Mutations in a minibinder against a mycobacterial transporter-associated domain

The binder covers a surface made of a short stretch of helix, the loops on either side of it and an arginine-rich turn leading into a strand. The target is a transporter-associated domain-containing protein from Mycobacteriaceae, and the sequence shown may be one domain of it. All structures are computed, and every statement about binding is a prediction from the modeled interface, not a measurement.

Target sequence: LARISAITASPSSVEGTTGTGWRVSGLLRIDEVAAATGFRAPEGPYETIGGLVLREIGHIPAAGETVKLPALDPDGLLDPVLRWQARVIRMDGRRIDVLELTEIDAHAEAPGGRR

Starting binder, 72 residues: MPPALKDYLKNQENFSLKELRDYLEYFAQLFGSKRAWEIYEKYKDKEDKEIVRKAINQMIRETYKKYGLKLQ

The binder's second helix lies across the site. Its Asp22 and Glu25 face target Arg94 and Arg95, its Tyr26, Gln29 and Leu30 gather around target Leu54, and its Phe31 meets target Pro45 and Glu47. The fourth helix also reaches this last pair. Each candidate carries mutations in the binder and is compared with the baseline, the best design up to that point.

1. Leucine 30 to isoleucine, with threonine 63 to aspartate, makes the binder far less likely to bind, by the model. In the baseline, Leu30 rests against target Leu54 and Arg55, while Thr63, in the fourth helix, only grazes target Pro45. The candidate has no reliable pose, so its contacts cannot be read. Branching next to the backbone at 30 or a new charge at 63 could be responsible, and the pair does not separate them.

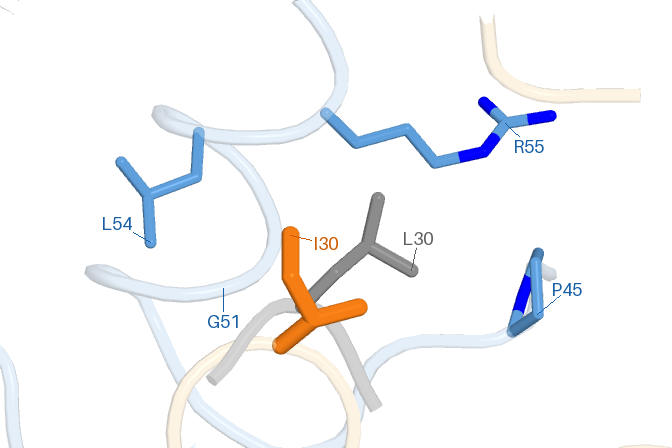
Leucine 30 to isoleucine near target Pro45, Gly51, Leu54 and Arg55, with the old side chain in gray, the new one in orange and target residues in blue. Each close-up shows one of several predicted models, with close polar atoms joined by dashes; the text counts only contacts that most of the models share.

2. With proline 2 to glycine, the model finds binding more likely. Pro2, in the N-terminal loop, lies against target Arg55, whereas Gly2 hardly reaches it. The hydrogen bond from binder Tyr67 to target Glu47 also disappears, so the contacts do not explain the gain. A more flexible terminus may let the rest of the binder settle better. Gly2 joins the baseline.

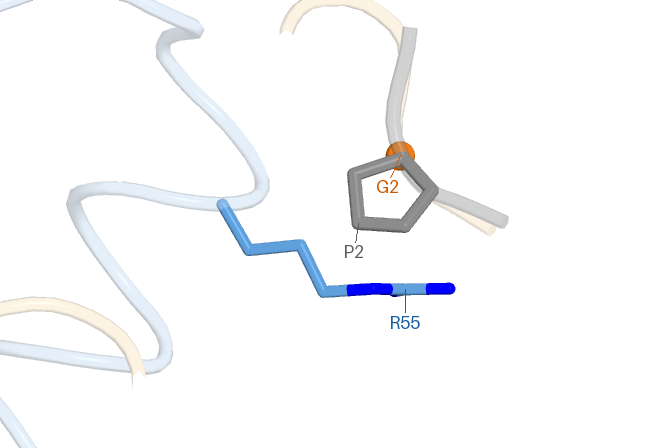
Proline 2 to glycine beside target Arg55.

3. Alanine 4 to valine and leucine 30 to tyrosine together lower the predicted likelihood of binding. Val4, in the first helix, sits on target Gly58 as alanine does. Tyr30 keeps the contact with target Arg55 but not with Leu54, and binder Tyr26 loses touch with target Gly58. Either larger side chain might disturb the fit along the target helix. Neither is kept.

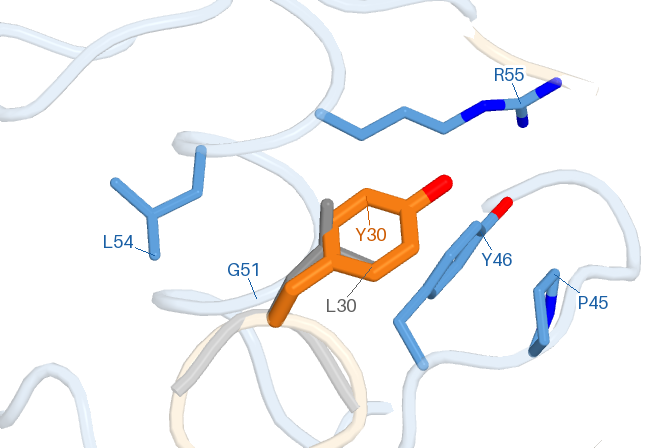
Leucine 30 to tyrosine among target Pro45, Tyr46, Gly51, Leu54 and Arg55.

4. Serine 33 to alanine leaves the modeled chance of binding about the same. The residue lies in the loop after the second helix and touches target Glu47 in either form, which suggests that the serine hydroxyl adds little. The baseline retains Ser33.

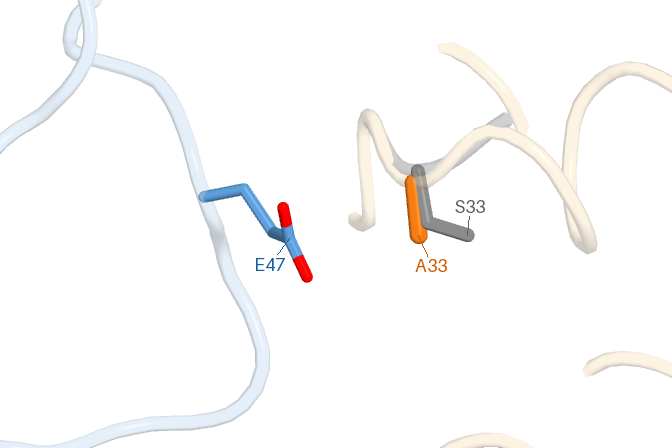
Serine 33 to alanine next to target Glu47.

5. A candidate combining aspartate 22 to phenylalanine with leucine 30 to isoleucine is, by the model, much less likely to bind. Phe22 gives up the salt bridge with target Arg94 and lies against target Ile60 instead. Ile30 still meets target Leu54 and Arg55. Binder Tyr26 gains a hydrogen bond to the backbone of target His59, but binder Glu25 loses its salt bridge with target Arg95, and binder Gln29 its hydrogen bond to the backbone of target Ile96. The weakened polar network may matter, though neither mutation can be singled out here.

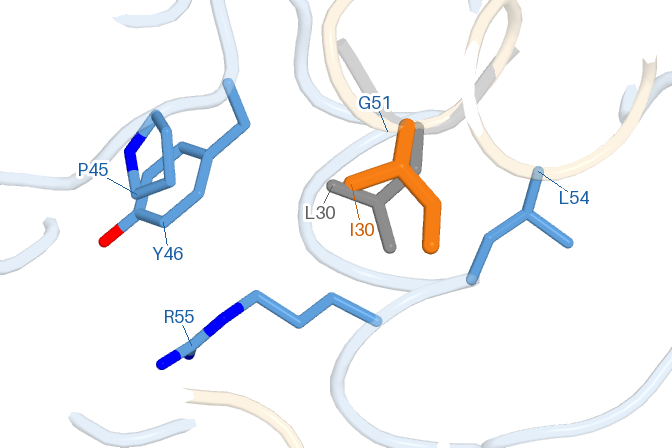
Leucine 30 to isoleucine, shown with target Pro45, Tyr46, Gly51, Leu54 and Arg55.

6. Leucine 30 to lysine gives a binder that the model considers less likely to bind. Lysine's long aliphatic stem preserves the contacts with target Leu54 and Arg55. Its positive charge, however, is brought near that arginine, so repulsion is a plausible cause. Leu30 stays.

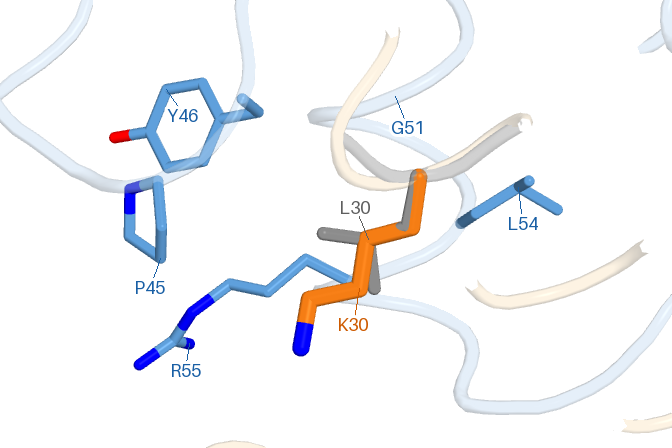
Leucine 30 to lysine near target Pro45, Tyr46, Gly51, Leu54 and Arg55.

7. For leucine 30 to tryptophan, the predicted chance of binding falls. Trp30 remains on target Arg55, leaves target Leu54 and forms a hydrogen bond to the backbone of target Pro45. The new bond is not enough to improve the design, perhaps because the large, rigid ring fits poorly between the target's loop and helix.

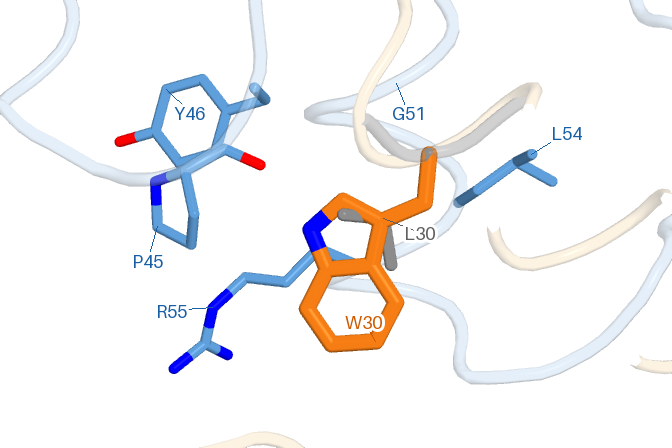
Leucine 30 to tryptophan among target Pro45, Tyr46, Gly51, Leu54 and Arg55.

8. Tyrosine 26 to proline, paired with leucine 69 to phenylalanine, makes binding far less likely in the model. Baseline Tyr26 hydrogen-bonds to the backbone of target Leu54 and lies against Leu54, Gly58, His59 and Ile60. Leu69, in the C-terminal loop, touches target Pro45. No dependable pose emerges for the candidate. Proline would remove the tyrosine ring and interrupt the second helix, making it the likelier cause, although it is not tested alone.

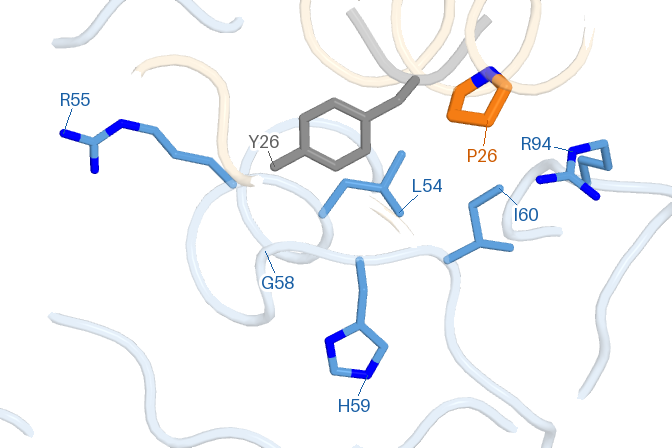
Tyrosine 26 to proline, with target Leu54, Arg55, Gly58, His59, Ile60 and Arg94.

9. The model rates phenylalanine 31 to tryptophan as much less likely to bind. Like Phe31, Trp31 rests on target Pro45 and shares a main-chain hydrogen bond with target Glu47. Binder Tyr64, however, no longer contacts Pro45. The wider ring may crowd the group of binder side chains around this proline.

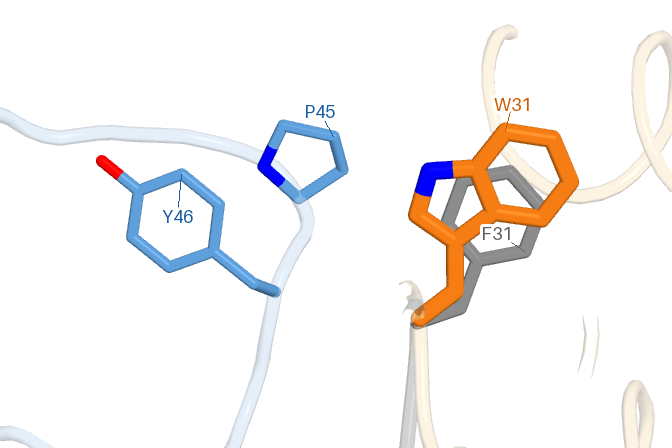
Phenylalanine 31 to tryptophan beside target Pro45 and Tyr46.

10. When leucine 30 to valine accompanies glutamate 41 to tyrosine, binding is predicted to be less likely. Val30 maintains the contacts with target Leu54 and Arg55. Glu41, in the third helix, has no lasting contact with the target, and Tyr41 only brushes target Arg95. As in candidate 5, binder Glu25 loses its salt bridge with Arg95 and binder Gln29 its bond to the backbone of target Ile96. Both candidates put a β-branched residue at 30, which hints at a shared cause.

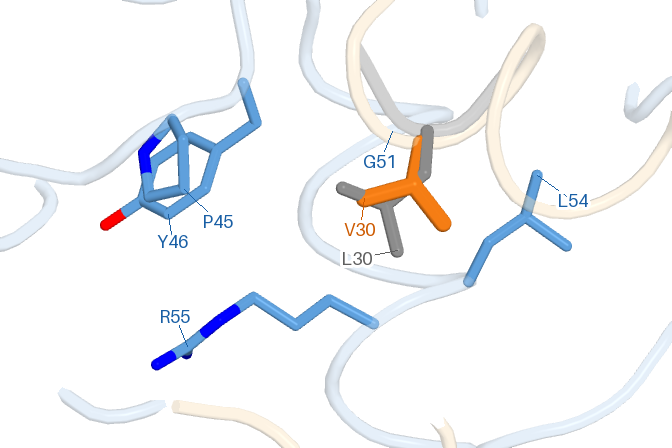
Leucine 30 to valine near target Pro45, Tyr46, Gly51, Leu54 and Arg55.

11. Leucine 30 to isoleucine, now on its own, is far less likely to bind by the model. Ile30 touches target Leu54 and Arg55 as leucine does, yet the salt bridge from binder Glu25 to target Arg95 is again absent. β-branched side chains suit helices less well than leucine and may shift this one subtly. This mutation could account for much of the decline in candidates 1 and 5, so those say little about their other mutations.

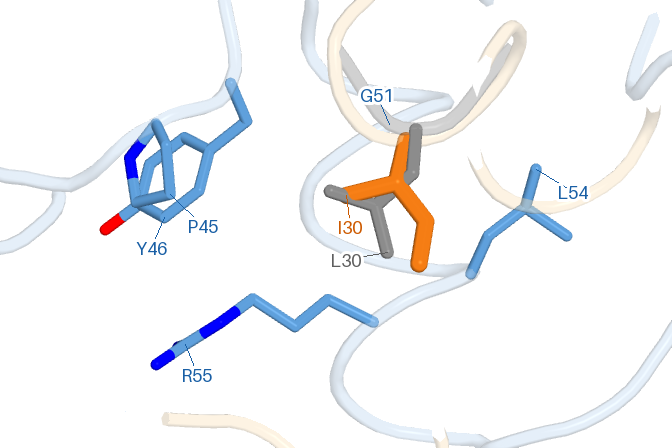
Leucine 30 to isoleucine amid target Pro45, Tyr46, Gly51, Leu54 and Arg55.

12. Phenylalanine 31 to tyrosine, with leucine 69 to glutamate, has little effect on the predicted likelihood of binding. Tyr31 preserves the contact with target Pro45 and the main-chain bond with target Glu47. Glu69 lets go of Pro45, while binder Tyr67 gains a hydrogen bond to the backbone of target Gly44. Unless the mutations offset each other, position 31 accepts an added hydroxyl and the Leu69 contact is dispensable. The baseline is unchanged.

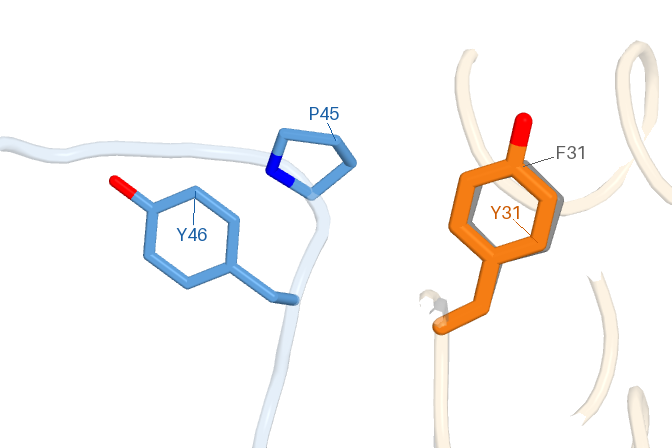
Phenylalanine 31 to tyrosine beside target Pro45 and Tyr46.

13. After glutamate 25 to aspartate, the binder is about as likely to bind as before, according to the model. Glu25 lies against target Arg94 and forms salt bridges with Arg94 and Arg95. The shorter Asp25 keeps only the bridge to Arg94, and binder Tyr67 regains its hydrogen bond to target Glu47. Losing the Arg95 bridge is thus not always costly, and may not by itself explain candidate 11. Glu25 is retained.

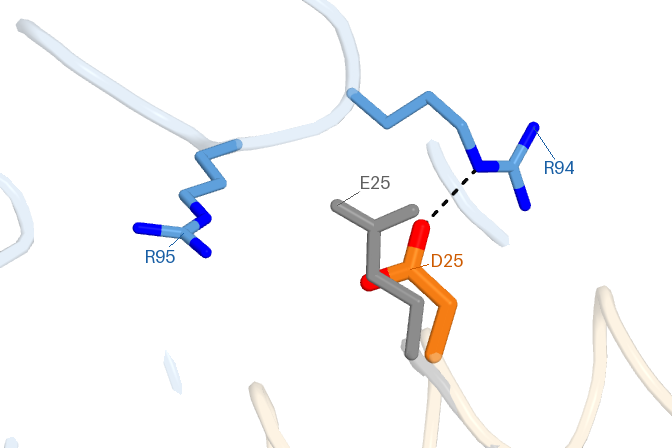
Glutamate 25 to aspartate facing target Arg94 and Arg95.

14. Glycine 2 to glutamate and tryptophan 37 to tyrosine together sharply reduce the modeled chance of binding. Glu2 sits more fully against target Arg55 than glycine does. Trp37, in the third helix, lies on target Arg95, but Tyr37 loses that contact and just skims target Leu27. Binder Ala4 and Tyr26 both part from target Gly58, although binder Tyr67 bonds to target Glu47. The cost could come from the smaller ring at 37, a displaced N-terminus, or both.

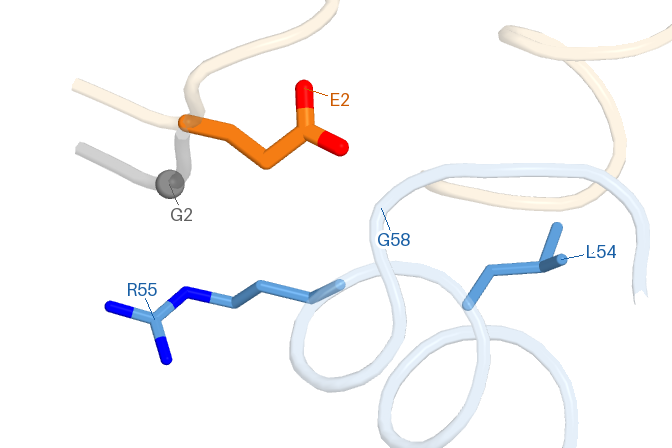
Glycine 2 to glutamate near target Leu54, Arg55 and Gly58.

15. With arginine 21 to lysine and leucine 30 to glutamate, the candidate is more likely to bind, by the model. Position 21, in the second helix, makes no persistent target contact before or after. Glu30 leaves target Leu54 but stays against Arg55. Elsewhere, binder Glu25 settles against target Arg95, binder Tyr26 hydrogen-bonds to the backbone of target His59, and binder Tyr67 bonds to target Glu47. A negative, helix-friendly side chain beside Arg55 would fit the opposite result with lysine at 30. However, no salt bridge is seen there, and Lys21 may contribute. Both mutations enter the baseline.

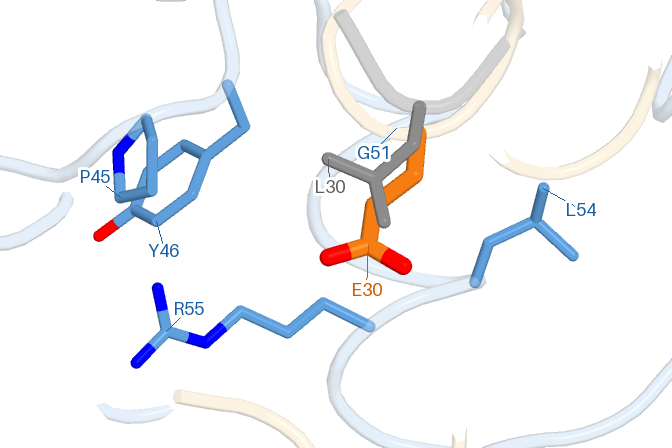
Leucine 30 to glutamate among target Pro45, Tyr46, Gly51, Leu54 and Arg55.

16. Serine 33 to tyrosine leaves the binder much less likely to bind in the model. Ser33 touches target Glu47, but the candidate cannot be placed on the target with confidence. Since alanine is tolerated here, the loop may simply lack room for an aromatic ring. Ser33 stays.

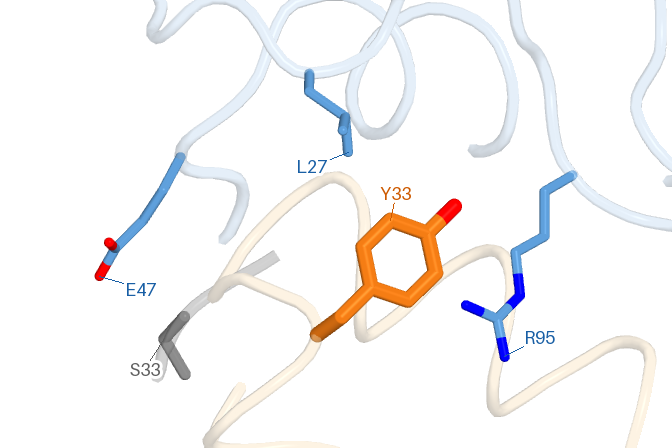
Serine 33 to tyrosine, laid onto the earlier design's pose, with target Leu27, Glu47 and Arg95.

17. For glycine 2 to lysine combined with glutamate 25 to lysine, the model makes binding far less likely. In the baseline, Gly2 is just within reach of target Arg55, and Glu25 lies against target Arg95 and forms a salt bridge with it. The candidate yields no trustworthy pose. Each mutation would put a positive charge near a target arginine, so repulsion is a reasonable inference, though the blame cannot be divided.

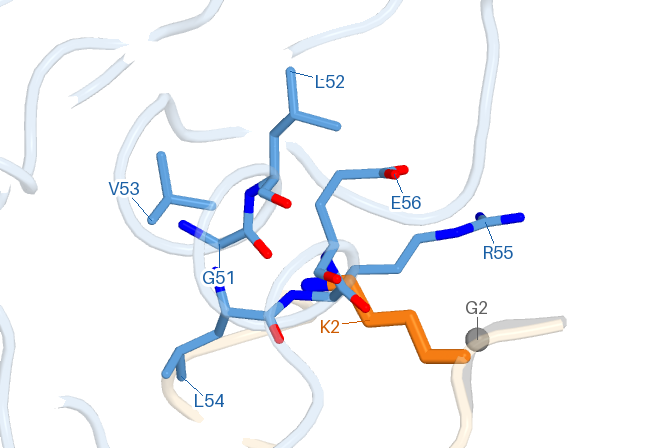
Glycine 2 to lysine, laid onto the earlier design's pose, with target Gly51, Leu52, Val53, Leu54, Arg55 and Glu56.

The best design is candidate 15, which differs from the start by Gly2, Lys21 and Glu30. By the model, it is far more likely to bind than the starting binder, and its interface is predicted with confidence.

Final binder: MGPALKDYLKNQENFSLKELKDYLEYFAQEFGSKRAWEIYEKYKDKEDKEIVRKAINQMIRETYKKYGLKLQ

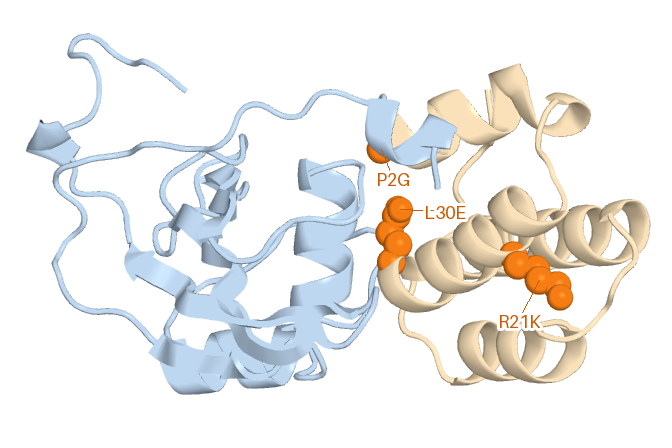
The whole final complex, with the target in pale blue, the binder in pale orange and the side chains that differ from the start as orange spheres.

The predictions favor a binder whose second helix presents acidic side chains to the target's arginines. In the final design, binder Asp22 pairs with target Arg94, Glu25 with target Arg95, and Glu30 lies against target Arg55. Aspartate also serves at 25 in the earlier baseline. Binder Tyr26 and Gln29 supply the central packing on target Leu54 and the hydrogen bonds to the target backbone, and binder Trp37 covers target Arg95, although none of these is varied alone.

At the target's Pro45 loop, the model favors phenylalanine or possibly tyrosine at binder position 31, supported by binder Tyr64 and Tyr67, with Lys66 paired to target Glu47. It prefers a small residue at 33, and glycine over proline at 2. It disfavors β-branched, bulky aromatic or positive side chains at 30, isoleucine especially, as well as tryptophan at 31 and tyrosine at 33. Proline at 26 and lysine at 2 or 25 also appear best avoided, though that evidence comes only from paired mutations.